# Nanobody mutations against a cupin type-2 domain-containing protein

Target, a cupin type-2 domain-containing protein: MAERDKPAKRPADDFVVTHADEAGFDGGLREFFDYRDLGMAGVSGGKVQAHVIRAKDGHKATGGWHYHILDFQMVYVLKGWVRFEYDGVGEVVLKPGSCVYQPPGIRHREIEHSADLELIEIVSPAEFETVAIEAP

Starting nanobody (VHH), numbered sequentially along the chain: QVQLQESGGGLVQAGGSLRLSCAGSGRFSRMSVVAWFRQAPGKEREFVSSIDWVEQSTVYRDSVKGRFTIARDNAANAVYLQMNSLKPEDTAVYYCAAANYGSGRIYWGQGTQVTVSS

Predicted starting complex, target first:
């Protein structure tokens, strides 16, 4: 087998489309959120992850302060709403069409969310460390 | 990436206590929630308890509330399930599971047997 003779990888080899009616939500550990994978972690080799995240019925966040060790994070709200608190900023309510960029290391917490919350989260890398802290 | 090892199972008389441990290795520090599940022979795996240290919350199956306590030990990279007032219906293989914050990937341990004799 001649590895040097393999065809160059073409852009179409990493093409992916996912449709909501063909992919289900995974409950993770089913505490607050369900997750629908959008295929980004797979095709990017773990450089990027994107999920649709949906609130479970009846759950409320407890407001634990934390930060993430990552390079990039954004959230875009599709349905419902979520209230966050950011160190140095204060409380922010995101509603449908709202987008937030959370800088690496920004200390924050979720205060509450609506039962029908649905959002897209995009992060890099696909898996990252989250550090719990006391309120700043 | 992440490996989980349960321990602390065994045989105990009804009314007794056991403490299960879930020790994590590898990238366990990237996990933000740990849960215990159990499965009795011929039954589906069922949720027992979880601890989410990002949200600083714990959740318990109704049938174990007041008898079981979940806690973590950051220094040991471990999560414990203290099981008191054990009943024969608590007999099962207990599994530890962990997930990263916002990830759909769940890492599972191999399980530890708990047998409660009447």
């Amino acid at each position: 087998m001649a590895e040097r003779d393999k065809p160059a990888k073409r852009p179409a080899d990493d093409f992916v489309v996912t449709h909501a009616d063909e992919a289900g939500f995974d409950g993770g550990l089913r505490e607050f959120f369900d997750y629908r994978d959008l295929g980004m972690a797979g095709v990017s080799g773990g450089k990027v992850q994107a999920h649709v995240i949906r609130a479970k019925d009846g759950h409320k966040a407890t407001g634990g302060w934390h930060y993430h060790i990552l390079d990039f994070q954004m959230v875009y709200v599709l349905k419902g709403w979520v209230r966050f608190e950011y160190d140095g900023v204060g409380e922010v309510v995101l509603k449908p069409g709202s987008c937030v960029y959370q800088p690496p290391g920004i200390r924050h917490r979720e205060i509450e969310h609506s039962a029908d919350l649905e959002l897209i989260e995009i992060v890099s890398p696909a898996e990252f460390e989250t550090v719990a802290i006391e309120a700043p | 990436q992440v490996q989980l090892q349960e321990s602390g199972g065994g045989l105990v008389q009804a009314g007794g206590s056991l403490r299960l441990s879930c020790a994590g290795s590898g990238r366990f520090s990237r996990m933000s929630v740990v849960a215990w599940f159990r499965q009795a022979p011929g039954k589906e795996r069922e949720f027992v308890s979880s601890i989410d240290w990002v949200e600083q919350s714990t959740v318990y199956r109704d049938s174990v509330k007041g008898r079981f306590t979940i806690a973590r030990d950051n220094a040991a990279n471990a999560v414990y399930l203290q099981m008191n007032s054990l009943k024969p219906e608590d007999t099962a293989v207990y599994y530890c599971a962990a997930a990263n914050y916002g990830s759909g990937r769940i890492y599972w341990g191999q399980g530890t047997q708990v047998t409660v004799s009447s």

All structures and binding outcomes below are computational predictions, and none was measured.

## 1. V33→I/A99→S

Binder residues V33 in CDR1 and A99 in CDR3 both packed against target L29. The double mutant ranked higher than the starting design and became the current lead. Both replacements kept the L29 contact, and the longer I33 also reached target R30. Nearby, binder S32 gained a hydrogen bond to target R30, and binder E55 gained one to target T62. Fuller packing may have helped, but neither mutation was tested alone.

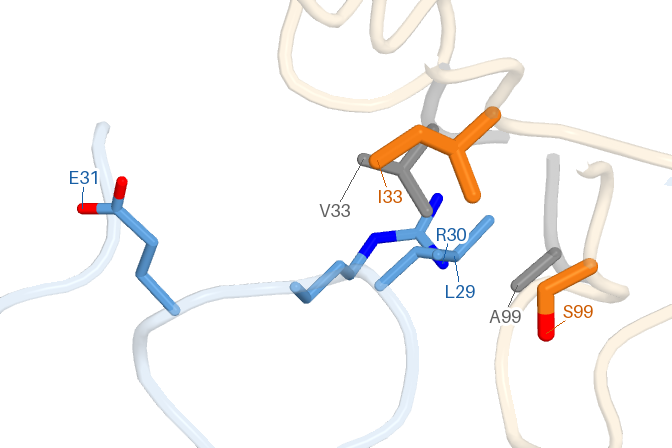
V33→I/A99→S near target L29, R30 and E31, with old side chains in gray, new ones in orange and target residues in blue. Dashes in these pictures mark polar contacts in a single prediction; the discussion ignores those that don't recur across predictions.

## 2. S32→N

The CDR1 residue S32 formed a hydrogen bond with target R30. With asparagine in its place, the candidate scored below the current lead. N32 bonded to the backbone of target T130 instead, suggesting that the short serine hydroxyl was better placed to engage the arginine.

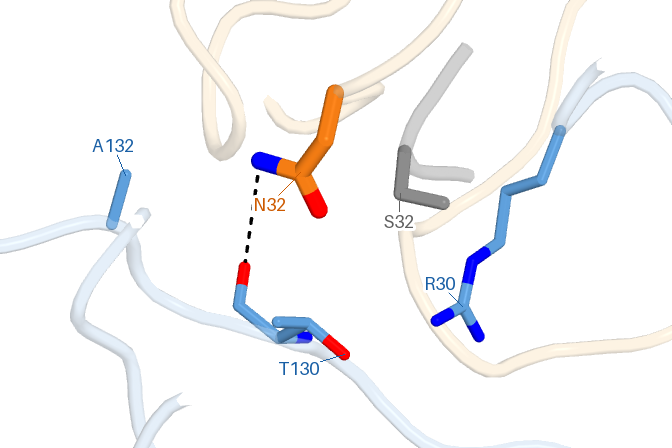
S32→N with target R30, T130 and A132.

## 3. S103→G

In CDR3, S103 only grazed target Y35 and H51. Changing it to glycine gave a better predicted binder, which was carried forward as the current lead. Contact with these residues remained marginal, so no new interaction explained the gain. Glycine may have eased crowding or allowed a more favorable loop conformation.

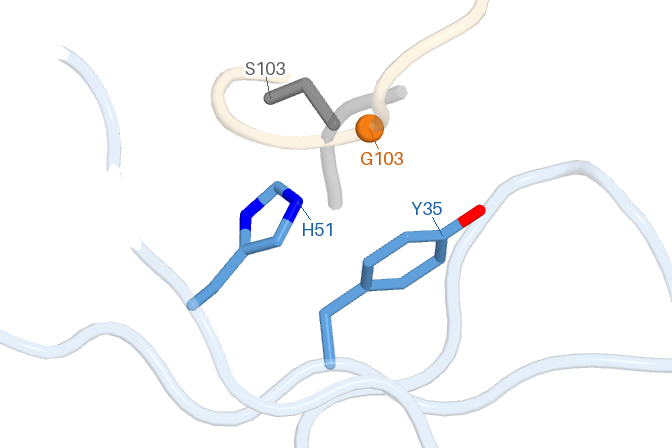
S103→G beside target Y35 and H51.

## 4. E55→W/N100→V

E55 in CDR2 lay against target F32 and formed backbone-mediated hydrogen bonds with T62 and G63. N100 in CDR3 touched target E127 and bonded to the F128 backbone. This candidate ranked lower than the current lead. W55 covered a broad patch including target R30, F32 and F33, and V100 still touched E127, but the original hydrogen bonds at both positions disappeared, as did that between binder Y101 and target H66. The added packing apparently did not offset these losses.

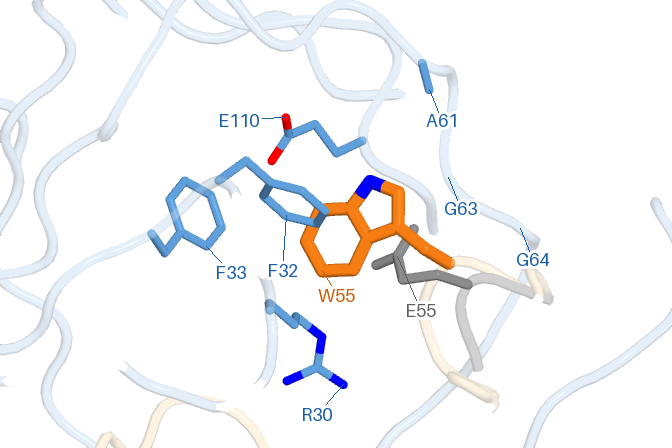
E55→W among target R30, F32, F33 and E110.

## 5. M31→L/G102→L

M31 in CDR1 made only glancing contact with target E127, while the backbone of G102 in CDR3 bonded to target H51. The pair produced a poorer predicted binder. L31 had no stable contact. L102 packed against target Q49, H51, V123 and F128 but lost the backbone bond, and binder N100 disengaged from E127 and F128. The leucine may have displaced CDR3, although a contribution from L31 could not be excluded.

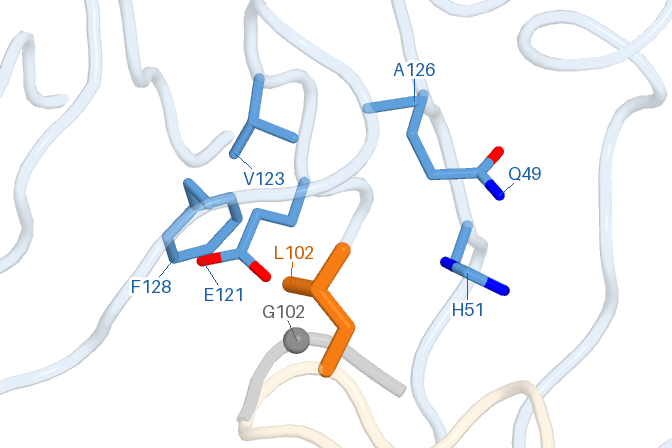
G102→L with target Q49, H51, V123 and F128.

## 6. D52→E

D52 in CDR2 formed a salt bridge with target R30. Extending it to glutamate left the candidate ranked far below the current lead. The salt bridge survived, but binder N100 no longer packed on target E127, and binder G102 lost its bond to target H51. As the charge was unchanged, the extra methylene probably forced the partners into a less favorable alignment.

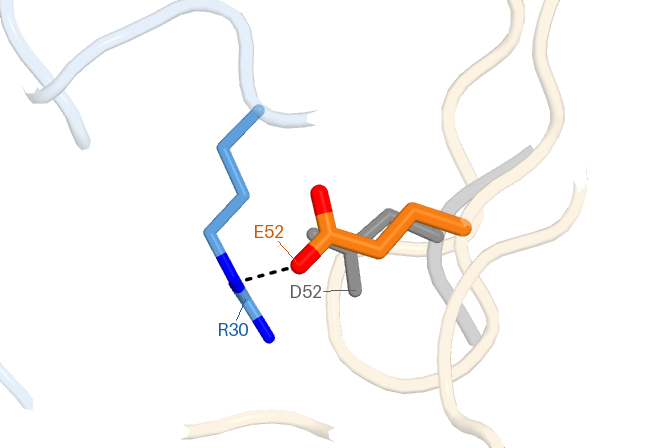
D52→E opposite target R30.

## 7. E55→D

Binder E55, which contacted target F32, T62 and G63, was shortened to aspartate. The candidate scored below the current lead. D55 still bonded to T62 and gained a salt bridge with target R30, but it lost F32 and G63, and binder S32 lost its bond to that arginine. Glutamate's reach may have suited this site better, with the shorter acid competing against S32 for the arginine.

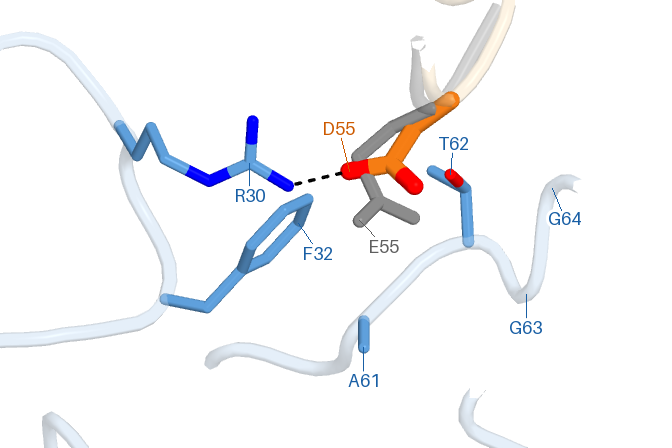
E55→D near target R30, F32, T62 and G63.

## 8. Y107→F

Y107 in CDR3 both packed against and hydrogen-bonded to target E127. Phenylalanine at this position made a poorer predicted binder. F107 had no lasting target contact, and binder N100 gave up E127 and F128 for a backbone bond to target R30. The tyrosine hydroxyl, the only group removed, likely helped hold this part of the loop against the glutamate.

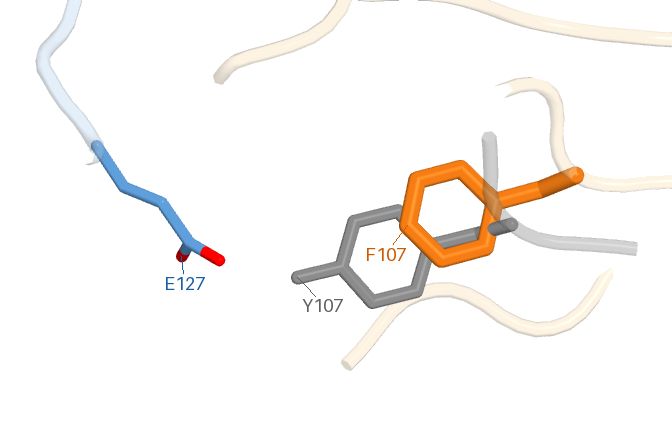
Y107→F beside target E127.

## 9. V54→S/G103→R

V54 in CDR2 rested on target H66 and T130, and G103 in CDR3 lay just within reach of target Y35 and H51. The double mutant ranked much lower than the current lead. S54 bonded to target R30 and H66, while R103 packed on Y35, H51 and F128 and formed a salt bridge with target E121. However, binder R30, S32 and G102 all lost their hydrogen bonds to the target. The new polar contacts seemed to come at the expense of the existing fit, though the two mutations were not separated.

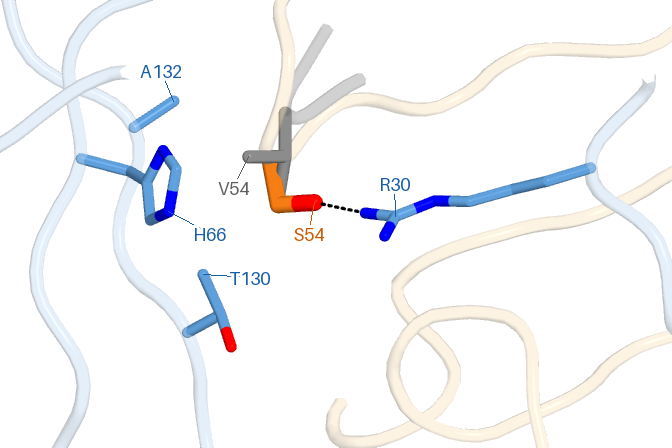
V54→S with target R30, H66 and T130.

## 10. Y101→I

Y101 in CDR3 packed against target R30, H66, H68 and T130, bonding to H66 and, through its backbone, to the arginine. The isoleucine candidate scored below the current lead. I101 retained the packing partners but lost both bonds, and its backbone engaged target Y35 instead. Binder R30 and S32 also lost hydrogen bonds. This polar, histidine-lined site probably suited a hydroxyl-bearing ring better than a purely aliphatic group.

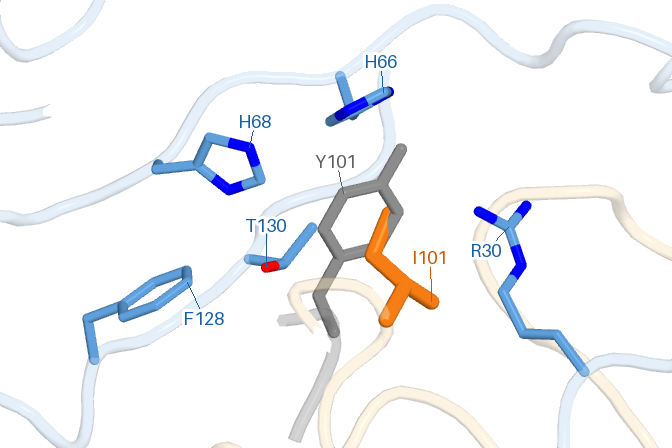
Y101→I among target R30, H66, H68 and T130.

## 11. S32→Q

Binder S32, the hydrogen-bonding partner of target R30, was next replaced with glutamine. The result was a far poorer predicted binder. Like asparagine, Q32 turned to target T130, and this time binder R30 also lost its contacts with target E127 and F128. Both amides appeared too large to take serine's place, the longer one disturbing CDR1 more.

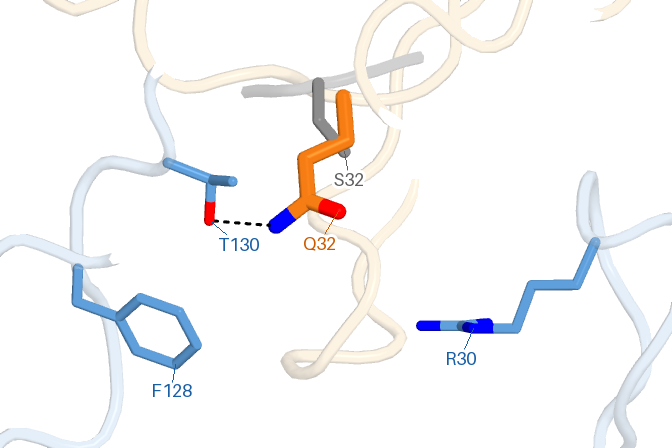
S32→Q near target R30, F128 and T130.

## 12. G103→F

Phenylalanine was introduced at binder G103, which scarcely met target Y35 and H51. This candidate scored far below the current lead. F103 packed on both residues, yet binder R30 came away from target E127 and F128. Together with the serine and arginine results, this suggested that side chains here hindered the fit, even when they added local contacts.

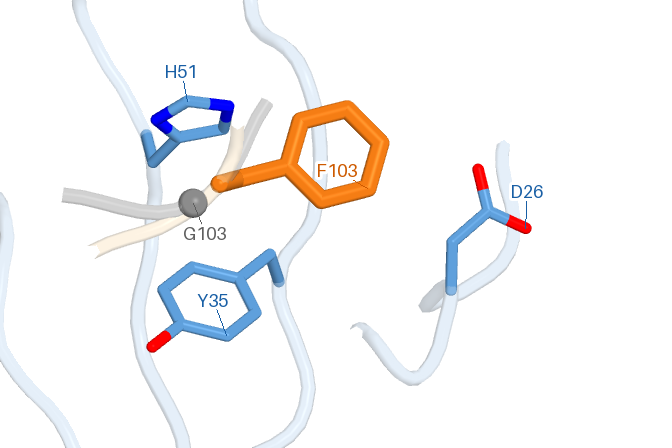
G103→F with target D26, Y35 and H51.

## 13. I106→P

I106 in CDR3 packed against target L29. The proline candidate ranked about level with the current lead, which was retained. P106 preserved the contact, so a nonpolar ring was apparently an adequate substitute for the branched chain.

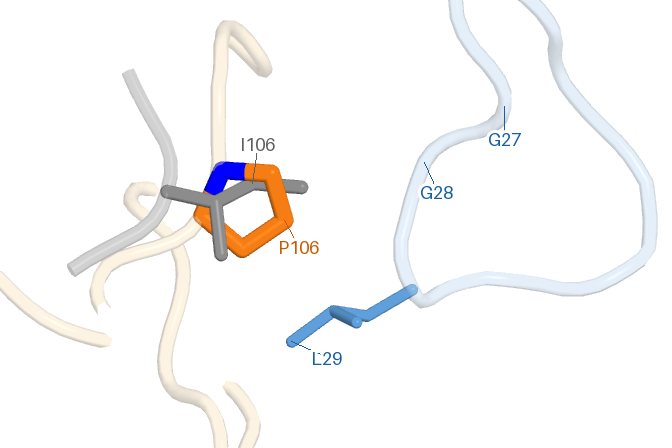
I106→P beside target G27, G28 and L29.

## 14. G104→S

G104 in CDR3 lightly brushed target Q49 and H51. Serine at this position ranked lower than the current lead. It engaged those residues no more closely, while binder N100 lost target E127 and F128, and binder Y101 lost its bond to target H66. Glycine's backbone freedom may have helped position these neighboring loop residues.

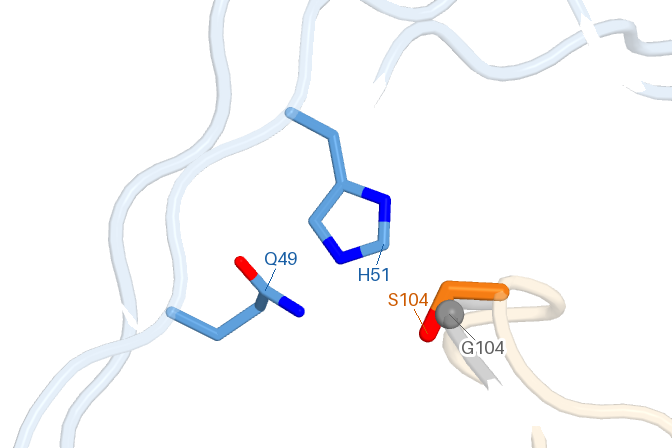
G104→S near target Q49 and H51.

## 15. A35→M/G102→V

A35 in CDR1 contacted target L29, and the G102 backbone in CDR3 bonded to target H51. With both enlarged, the candidate was a much poorer predicted binder. No reliable binding orientation emerged, so new contacts could not be assigned. Crowding at either site was plausible, and the result was consistent with the earlier decline when position 102 carried leucine.

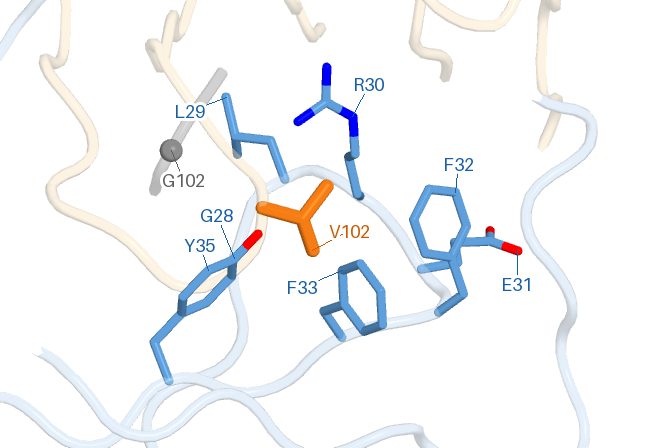
G102→V, overlaid on the earlier design's pose, with target L29, R30, F32 and Y35.

## 16. E55→Y/I106→N

Binder E55 engaged target F32, T62 and G63, while binder I106 lay on target L29. This combination ranked far lower than the current lead. Y55 spread over target R30, F32 and F33 and bonded to E110, and N106 still touched L29. However, binder A35 lost L29, and binder N100 lost E127 and F128. Either aromatic bulk at position 55 or a polar amide beside the leucine could have unsettled the interface.

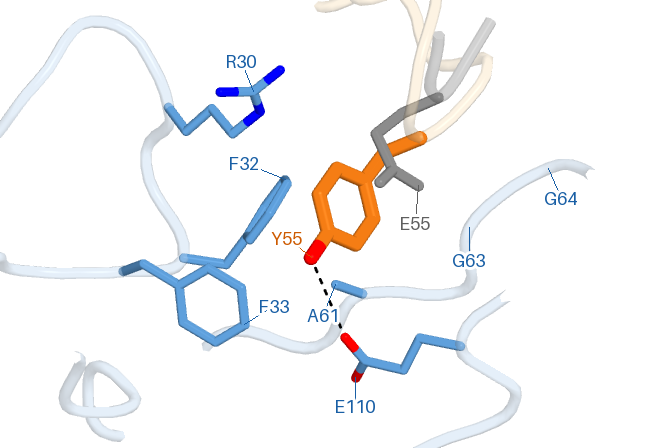
E55→Y among target R30, F32, F33 and E110.

## 17. R30→I

Binder R30 in CDR1 packed along target E127, F128 and E129 and bonded to the E127 backbone. The isoleucine candidate scored above the current lead and replaced it. I30 kept all of the packing without the hydrogen bond, which was evidently dispensable. The contacts alone did not explain the gain, but a compact nonpolar side chain may have settled here more readily than a long, flexible one.

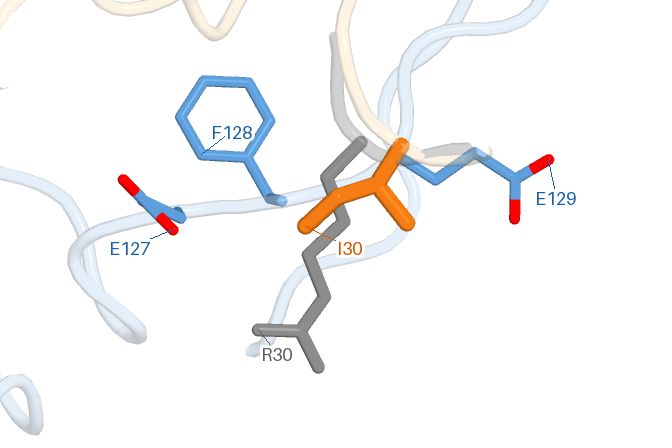
R30→I along target E127, F128 and E129.

## Final design and target preferences

The best design overall carried R30→I/V33→I/A99→S/S103→G. It ranked far above the starting nanobody, and its interface was predicted with confidence.

Final sequence: QVQLQESGGGLVQAGGSLRLSCAGSGRFSIMSIVAWFRQAPGKEREFVSSIDWVEQSTVYRDSVKGRFTIARDNAANAVYLQMNSLKPEDTAVYYCAASNYGGGRIYWGQGTQVTVSS

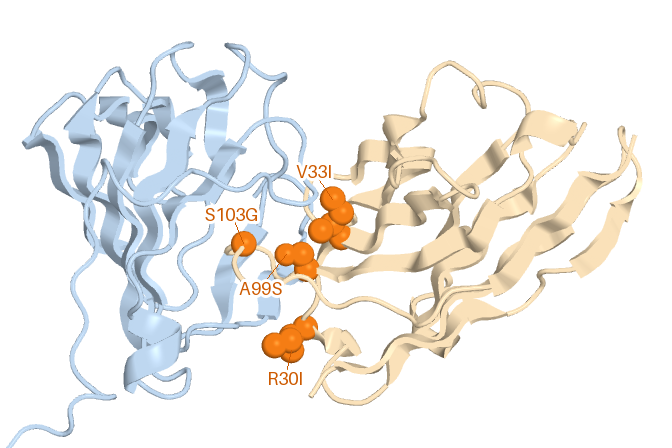
The final complex, with the target in pale blue, the binder in pale orange and side chains that differ from the start as orange spheres.

The predictions favored enclosing target L29 with small or nonpolar side chains: binder I33, A35, A97, S99, I106 and framework F37, with proline tolerated at 106. Target R30 was best met by the short polar groups of binder S32 and D52. Along target E127 to E129, the preferred arrangement combined nonpolar packing from binder I30 with hydrogen bonds from N100 and the Y107 hydroxyl. Binder Y101 and V54 covered target H66 and T130, and the G102 backbone engaged target H51.

The predictions also favored keeping glycine at binder positions 102 to 104 and glutamate at 55, although the evidence at 102, and against aromatics at 55, came only from paired mutations. The changes to avoid were lengthening binder residues 32 or 52, replacing either interface tyrosine with a side chain unable to hydrogen-bond, and adding bulk to the glycine stretch, where new contacts repeatedly came at the cost of established ones.